The target is a DUF3224 domain-containing protein from Streptomyces.

Target sequence: MANLHLKTLKCIETEDWVGNDDPKLAVNGQNILLPSMGGGQKYAIDEYHAFDGEVTITLHEADGLPGDRSDLLGSHTLTEEGSGILNFTKDGANYQLSYTLTRS

Starting antibody Fv, with heavy (HC) and light (LC) chains each numbered sequentially: VH: EVQLQQSGAELVRPGASVKLSCTTSGFNYEKLVVHWVKQRPEQGLEWIGRLKFRSGGTKYDPKFQGKATITVDTSSNTAYLHLSSLTSEDTAVYYCDGYDLELERQYWGPGTSVTVSS VL: DIVMTQSPSSLTVTTGEKVTMTCKSSQSLLDKPFGENYLTWYQQKPGQSPKLLIYWASTRDSGVPDRFTGSGSGTDFTLSISGVQAEDLAVYYCQNNLKGLATFGAGTKLELK

Predicted starting complex, target first:
Amino acid sequence: MANLHLKTLKCIETEDWVGNDDPKLAVNGQNILLPSMGGGQKYAIDEYHAFDGEVTITLHEADGLPGDRSDLLGSHTLTEEGSGILNFTKDGANYQLSYTLTRS
Amino acid sequence: EVQLQQSGAELVRPGASVKLSCTTSGFNYEKLVVHWVKQRPEQGLEWIGRLKFRSGGTKYDPKFQGKATITVDTSSNTAYLHLSSLTSEDTAVYYCDGYDLELERQYWGPGTSVTVSS
Amino acid sequence: DIVMTQSPSSLTVTTGEKVTMTCKSSQSLLDKPFGENYLTWYQQKPGQSPKLLIYWASTRDSGVPDRFTGSGSGTDFTLSISGVQAEDLAVYYCQNNLKGLATFGAGTKLELK
Repeated sequence: MANLHLKTLKCIETEDWVGNDDPKLAVNGQNILLPSMGGGQKYAIDEYHAFDGEVTITLHEADGLPGDRSDLLGSHTLTEEGSGILNFTKDGANYQLSYTLTRS
Repeated sequence: EVQLQQSGAELVRPGASVKLSCTTSGFNYEKLVVHWVKQRPEQGLEWIGRLKFRSGGTKYDPKFQGKATITVDTSSNTAYLHLSSLTSEDTAVYYCDGYDLELERQYWGPGTSVTVSS
Repeated sequence: DIVMTQSPSSLTVTTGEKVTMTCKSSQSLLDKPFGENYLTWYQQKPGQSPKLLIYWASTRDSGVPDRFTGSGSGTDFTLSISGVQAEDLAVYYCQNNLKGLATFGAGTKLELK
């Protein structure tokens, strides 16, 4: 069994051309509620997610269509212990997610 | 108790412009996205674009760039669809819908009929 | 552009029958990292605004009866109505919302004998 600690999401540059993004972060498909975010803003997530094997982390930008996951900004699959920063840079966006992964 | 009210039917001549309104109430405006959808009698539904209510940020289907402009007046909680250089192809019912990003709920307006007649 | 093709264009059935209609997309609607298909079904009854029925190909919206079943993945999708009722008279539209843009199919009109 492993634990993923999601620390801080930093928006460096939004995907939307005008205004803030509505990011949707998911851990193995499970959504994490986030505020609207603009360039230079940080959001402290501070959540722990238990999983077996590997974990996939995705970030999408919501456009208010049903299902509300429209634009994939990036995807990462993690298996190894450690700390780091995940970059989400598709479609002109630039987000950074700090994390720590531990195994017991 | 959320509501969307749309402006009344429009009868307009080719080459004119029209401004359709979608007045909202009861929404969490930090999380409201307003969409506009066109429905011609012969051709089902077409998505025009959306506006994020608080920021004014817009996105459009490329087919409507240059034809449609979506704006907002936050003091009256009203979104607008501006249509320019009207032709017979613009004769349609135009719906607004409101989507709450937090509740993940969709609410439709009743539609506004636009008739372009020479 | 993603093209959505619905068939048949219309169906005529008797109440209590099962109906099946299809929607095909020109590109896969599966978001592989997320694992869901960005395919939505709408119902529009005569004189009414569209109503959301199903999203993610198979997830019913709140309050939608179980007789409505969505299925399929990738490019091929199906809406089935088991035990059609009189109030199901409508046009049914599929919609993709991949990449933050929405495209509707031309619709399937359901008529009762």

All structures and effects on binding are computed predictions, not measurements.

## Design 1

HC Y99F/LC T40N leaves predicted affinity about level with the starting Fv, which remains the reference. There, HC Y99 lies against target G64 and L65, and LC T40 against target P66. The variant cannot be placed reliably, so contacts do not explain the tolerance.

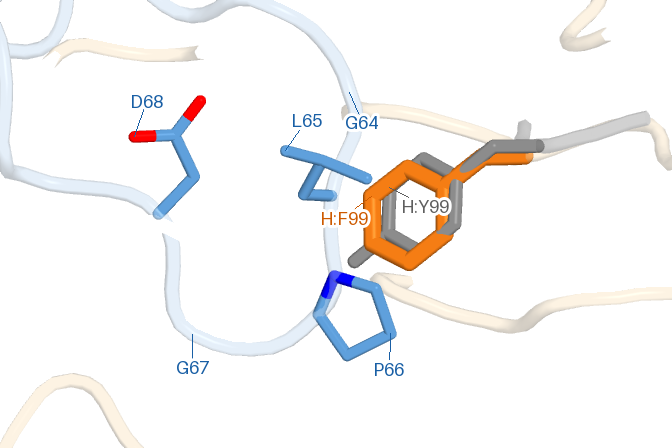
HC Y99F beside target residues G64 to D68, with the old side chain gray, the new one orange and the target blue. Here and below, any dashes link polar atoms that lie close in one sampled model; the text counts only contacts that most of the models share.

## Design 2

HC E102L/LC N97H is expected to make little difference and is not kept. Leucine at HC 102 rests on target L33, which the glutamate only grazes. Histidine at LC 97 preserves the contact with target L65 and the hydrogen bond to the P66 backbone. Contacts lost at LC T40 and K99 may offset the nonpolar gain.

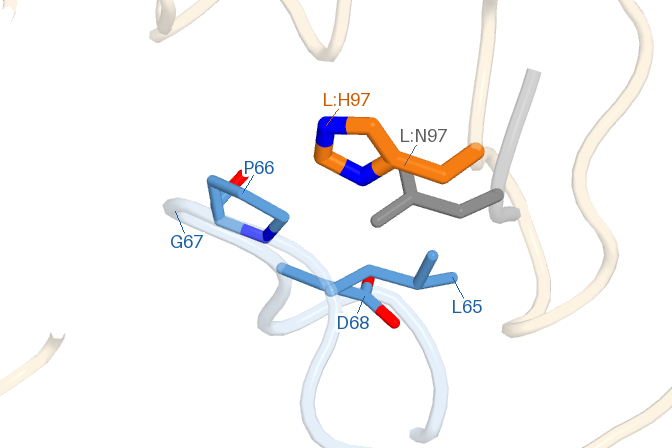
LC N97H with target L65, P66, G67 and D68.

## Design 3

HC H35R/K52N is predicted to diminish binding. In the reference, HC H35 hydrogen-bonds to the backbone of target D63 and G64, while HC K52 forms salt bridges with target D16, D22 and E61. The new geometry is uncertain, but asparagine cannot supply that charge, and arginine may be too long to replace the histidine.

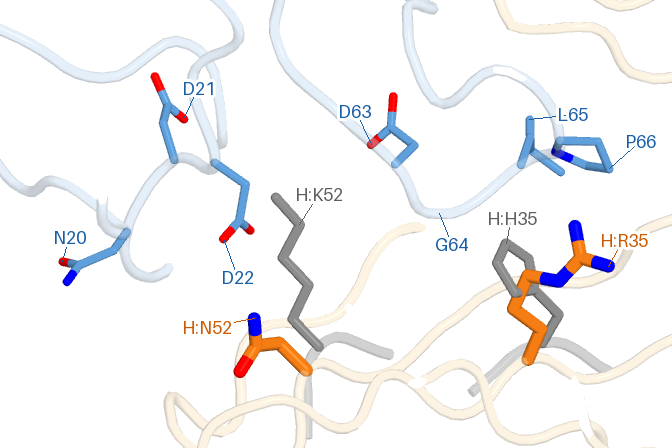
HC H35R/K52N laid onto the reference pose, near target N20 to D22 and D63 to P66.

## Design 4

With HC G57V/LC F34W, the modelled interaction gets much stronger, and this design becomes the reference. LC F34 contacts target H60 and R69. The larger tryptophan keeps R69, spreads over target A26, N28, G29, T56 and T58, and hydrogen-bonds to T58. HC 57 stays peripheral, so the indole is the likelier contributor, although neither substitution is tested alone.

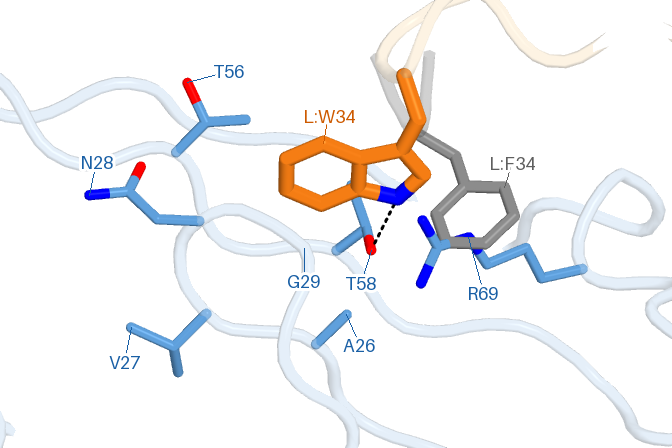
LC F34W among target A26 to G29, T56, T58 and R69.

## Design 5

Predicted affinity is lower for HC V57Y/E104N. The tyrosine gains a hydrogen bond to target D16 and contact with V18. However, HC 104 trades its salt bridge with target K24 for contact with target D68, and the lost charge pair may outweigh those gains.

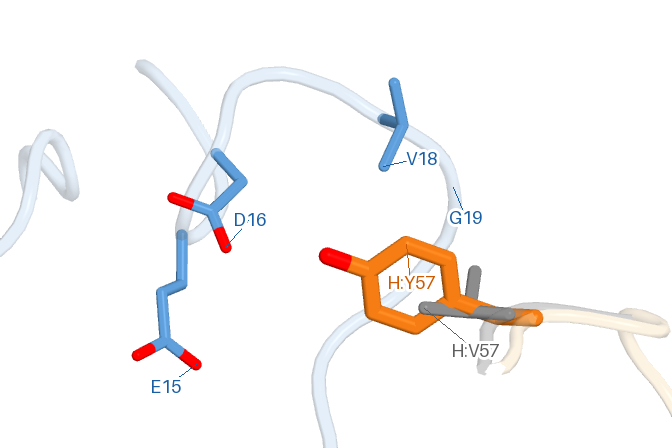
HC V57Y near target E15, D16, V18 and G19.

## Design 6

HC R50N/LC Y38K is expected to hurt considerably. It removes the arginine that pairs with target D63 and the ring that covers target D68, R69 and S70. Either loss could matter, but the variant has no dependable modelled arrangement to inspect.

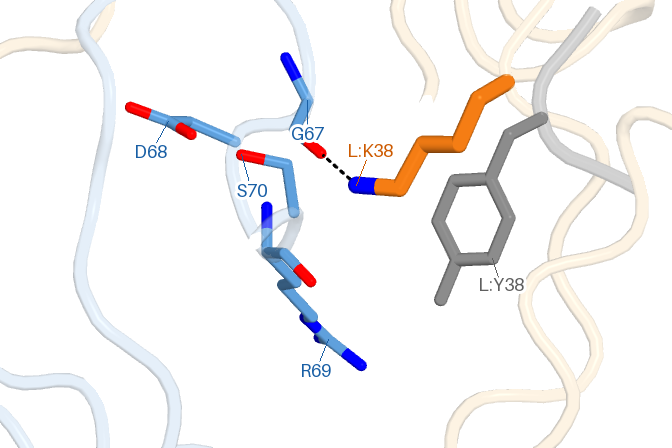
LC Y38K beside target G67 to S70.

## Design 7

HC V33I/K59R is predicted to diminish binding sharply. Isoleucine adds target D63 to the existing G64 contact, and arginine retains the salt bridges with target D63 and D71, so local contacts do not explain the drop. The larger side chains may shift the interface, as the salt bridge from LC E36 to target R69 disappears.

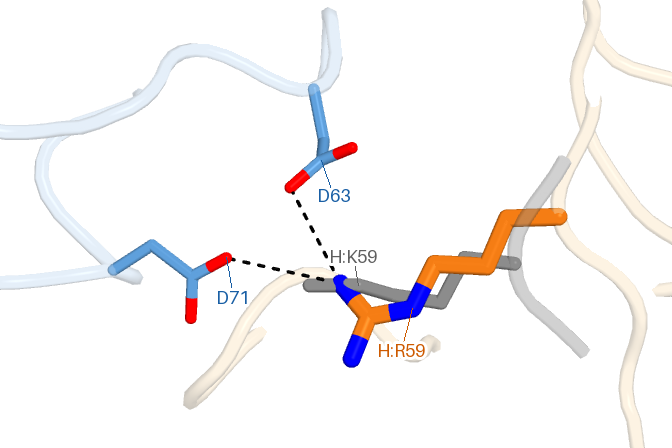
HC K59R with target D63 and D71.

## Design 8

The modelled interaction gets much weaker with HC Y99E/LC N97H, and the binding geometry is unresolved. In the reference, HC Y99 lies against target G64 and P66, and LC N97 contacts target L65 and P66. Since design 2 tolerates the histidine, suspicion falls on the glutamate, which brings a charge to a nonpolar stretch flanked by aspartates.

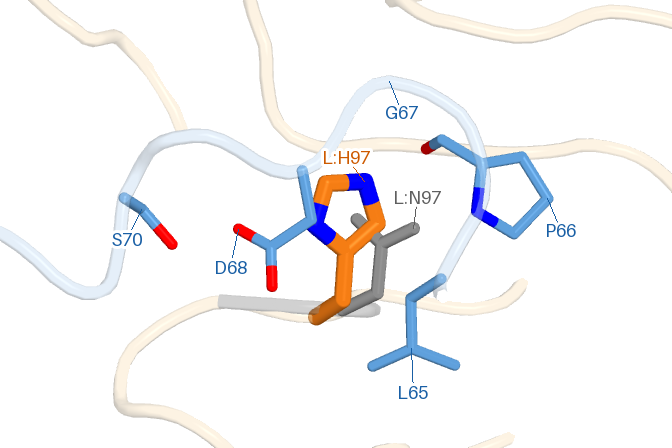
LC N97H laid onto the reference pose, with target L65 to D68 and S70.

## Design 9

LC Y38I/L98F lowers predicted affinity. Isoleucine keeps the tyrosine's contacts with target R69 and S70 but loses D68, while LC 98 only skims target S70 before and after. Reduced coverage of this target loop is a plausible cause.

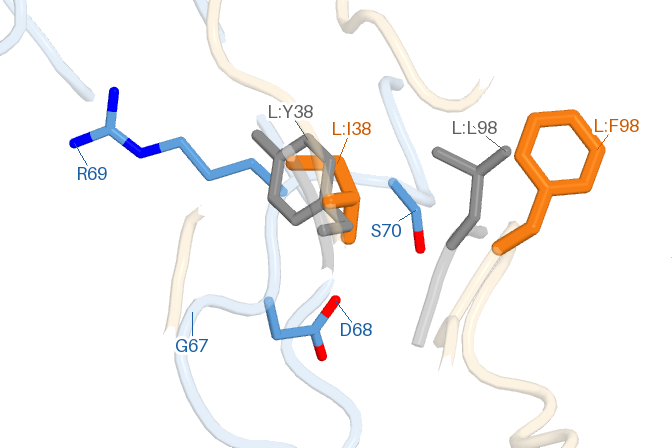
LC Y38I/L98F alongside target G67 to S70.

## Design 10

LC P33F/N97V is predicted to boost binding and becomes the reference. Phenylalanine extends the proline's contacts with target T58 and L72 to S75. Valine gives up the hydrogen bond to the target P66 backbone but keeps L65 and adds D68. Broader packing may compensate for polar losses, which include the salt bridge from HC K59 to target D71. The two substitutions' contributions cannot be separated.

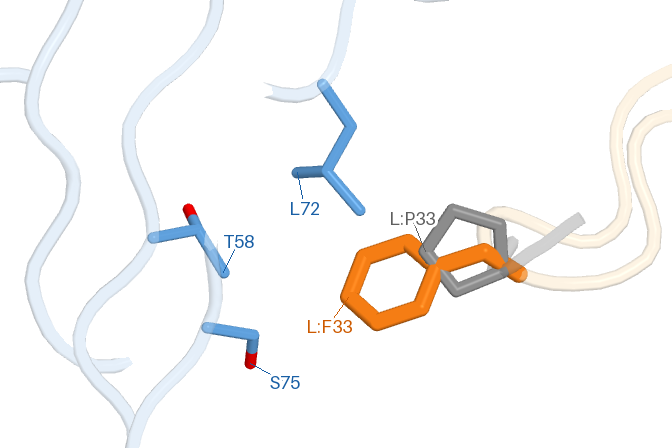
LC P33F with target T58, L72 and S75, the previous binder laid onto the new pose.

## Design 11

Predicted affinity is far lower for HC K31T/LC W34E. In the reference, HC K31 hydrogen-bonds to the backbone of target L34, and LC W34 covers target T58, R69 and L72. The variant's placement is unreliable, but a small, charged glutamate seems a poor substitute for that broad ring.

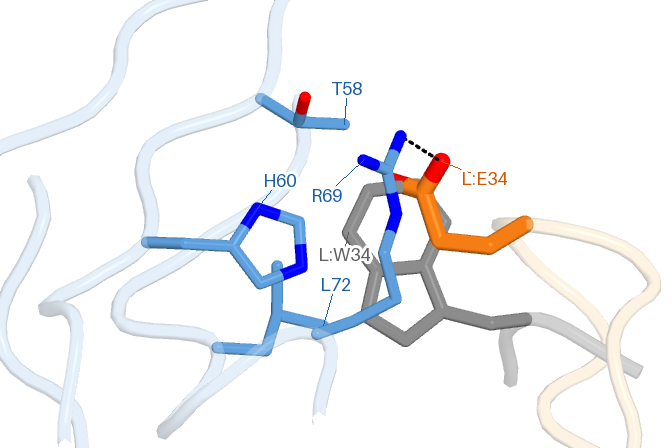
LC W34E near target T58, H60, R69 and L72.

## Design 12

HC R50I/LC G100N makes the modelled interaction much weaker. Isoleucine hardly reaches target D63, which loses its salt bridges to both HC R50 and HC K59. LC 100 now touches D63 in place of making a backbone hydrogen bond to target D68. Depriving the D63 carboxylate of these positive partners is probably costly.

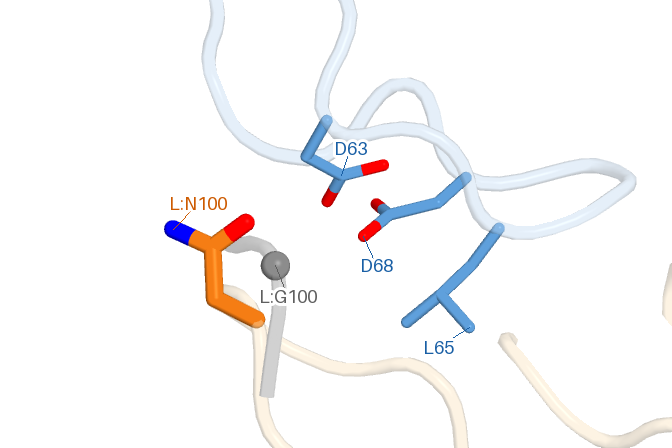
LC G100N with target D63, L65 and D68.

## Design 13

LC W34Y/G100S is expected to hurt. Tyrosine stays against target R69 and hydrogen-bonds to H60, but gives up T58, L72 and the bond to the R69 backbone. Serine hydrogen-bonds to target D63 and D68, while neighbouring LC K99 loses its salt bridge with target D91. The new polar contacts apparently fail to repay these losses.

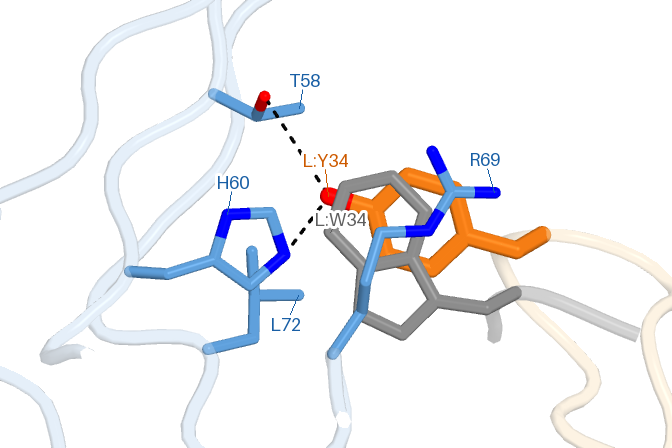
LC W34Y beside target T58, H60, R69 and L72.

## Design 14

LC L98S/A102W is predicted to diminish binding. LC 98 remains marginal to the interface, and tryptophan contacts target L65 just as alanine does. Its bulk may disturb the surrounding loop, since LC G100 loses its backbone hydrogen bond to target D68.

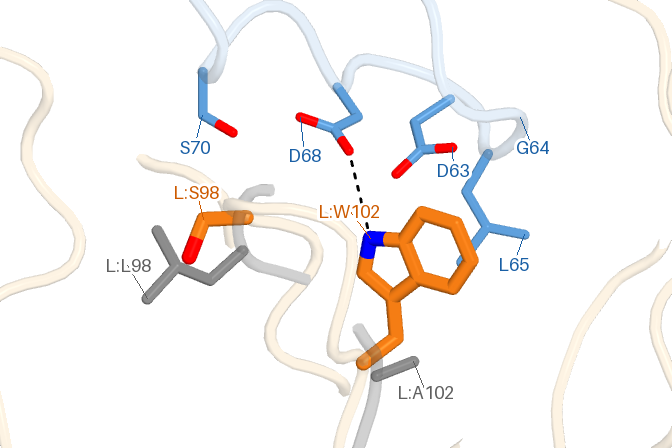
LC L98S/A102W near target D63 to L65, D68 and S70.

## Design 15

With HC L101M/LC F33Q, predicted affinity is much lower. Methionine preserves the leucine's contacts with target D22, K24 and A62 and adds G64. Glutamine retains target L72 but loses T58 and S75, which makes the missing aromatic ring the likelier cause.

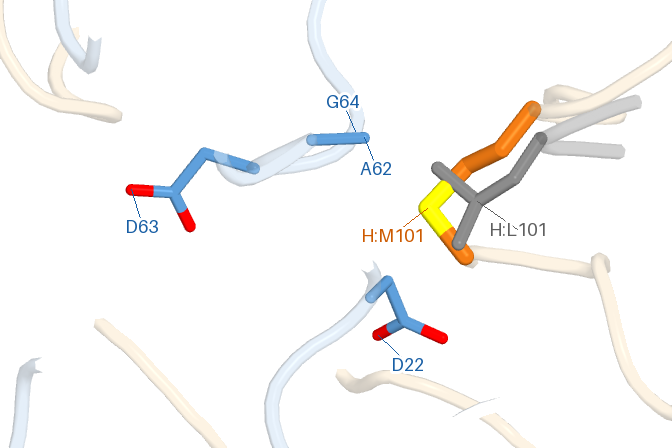
HC L101M with target D22 and A62 to G64.

## Design 16

LC W56N/L98F is expected to help and becomes the reference. Asparagine keeps the tryptophan's contact and hydrogen bond with the target G67 backbone, releasing R69. Phenylalanine settles against target S70, which the leucine only brushes, and LC Y55 gains contact with target P66. L98F makes little contact in design 9, so its value may depend on its neighbours.

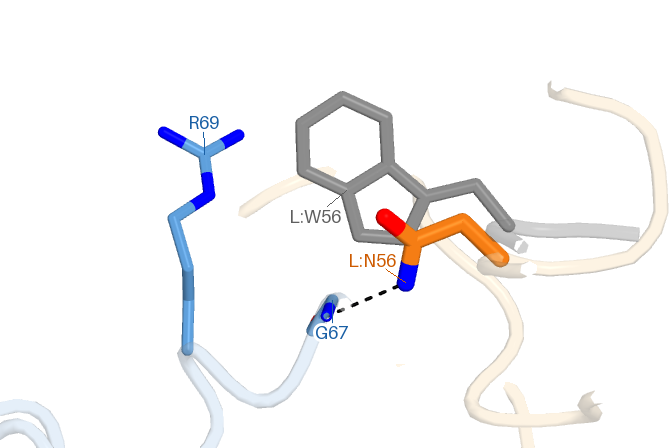
LC W56N beside target G67 and R69.

## Design 17

The modelled interaction gets far weaker with HC L101Y/LC W34Q. In the reference, HC L101 fits against target D22 and A62, and LC W34 against target T58 and R69. The new contacts cannot be assigned with confidence. The decline matches the other replacements of LC W34, although crowding by the tyrosine may contribute.

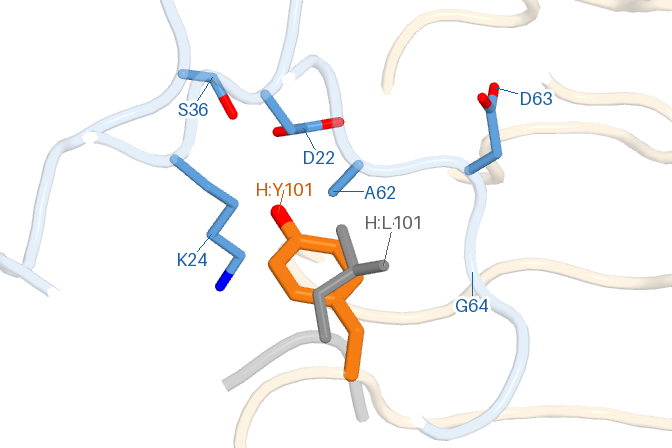
HC L101Y among target D22, K24, S36 and A62 to G64.

## What the predictions favor

Design 16 is the best overall, carrying HC G57V and LC P33F/F34W/W56N/N97V/L98F. Its predicted affinity is much higher than that of the starting Fv, and its interface is modelled with moderate confidence.

Final sequence: VH: EVQLQQSGAELVRPGASVKLSCTTSGFNYEKLVVHWVKQRPEQGLEWIGRLKFRSGVTKYDPKFQGKATITVDTSSNTAYLHLSSLTSEDTAVYYCDGYDLELERQYWGPGTSVTVSS VL: DIVMTQSPSSLTVTTGEKVTMTCKSSQSLLDKFWGENYLTWYQQKPGQSPKLLIYNASTRDSGVPDRFTGSGSGTDFTLSISGVQAEDLAVYYCQNVFKGLATFGAGTKLELK

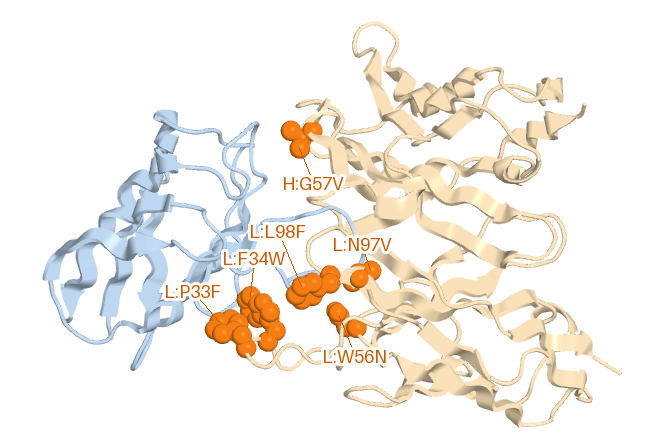
The whole final complex, with the target pale blue, the binder pale orange and side chains that differ from the start as orange spheres.

The predictions favor a binder that surrounds the target loop from A62 to L72 with positive charge and aromatic packing. Because every design changes two positions, individual preferences are inferences. On the heavy chain, basic R50, K52 and K59 suit target D22, E61 and D63, and acidic E104 suits target K24. HC H35 and Y99 fit against the loop around target G64 and L65.

On the light chain, the favored residues are phenylalanine at 33 against target T58, L72 and S75, tryptophan at 34 against target T58 and R69, and tyrosine at 38 along target G67 to S70. LC N56, V97 and F98 suit the loop in this context, and small residues appear preferable at LC 100 and 102.

The predictions argue against neutralizing the heavy chain's salt-bridging residues, replacing the rings at LC 33, 34 and 38 with smaller or polar side chains, and placing an acid at HC 99. Added bulk near target D63 to L65 also looks risky, even when the substitutions are conservative.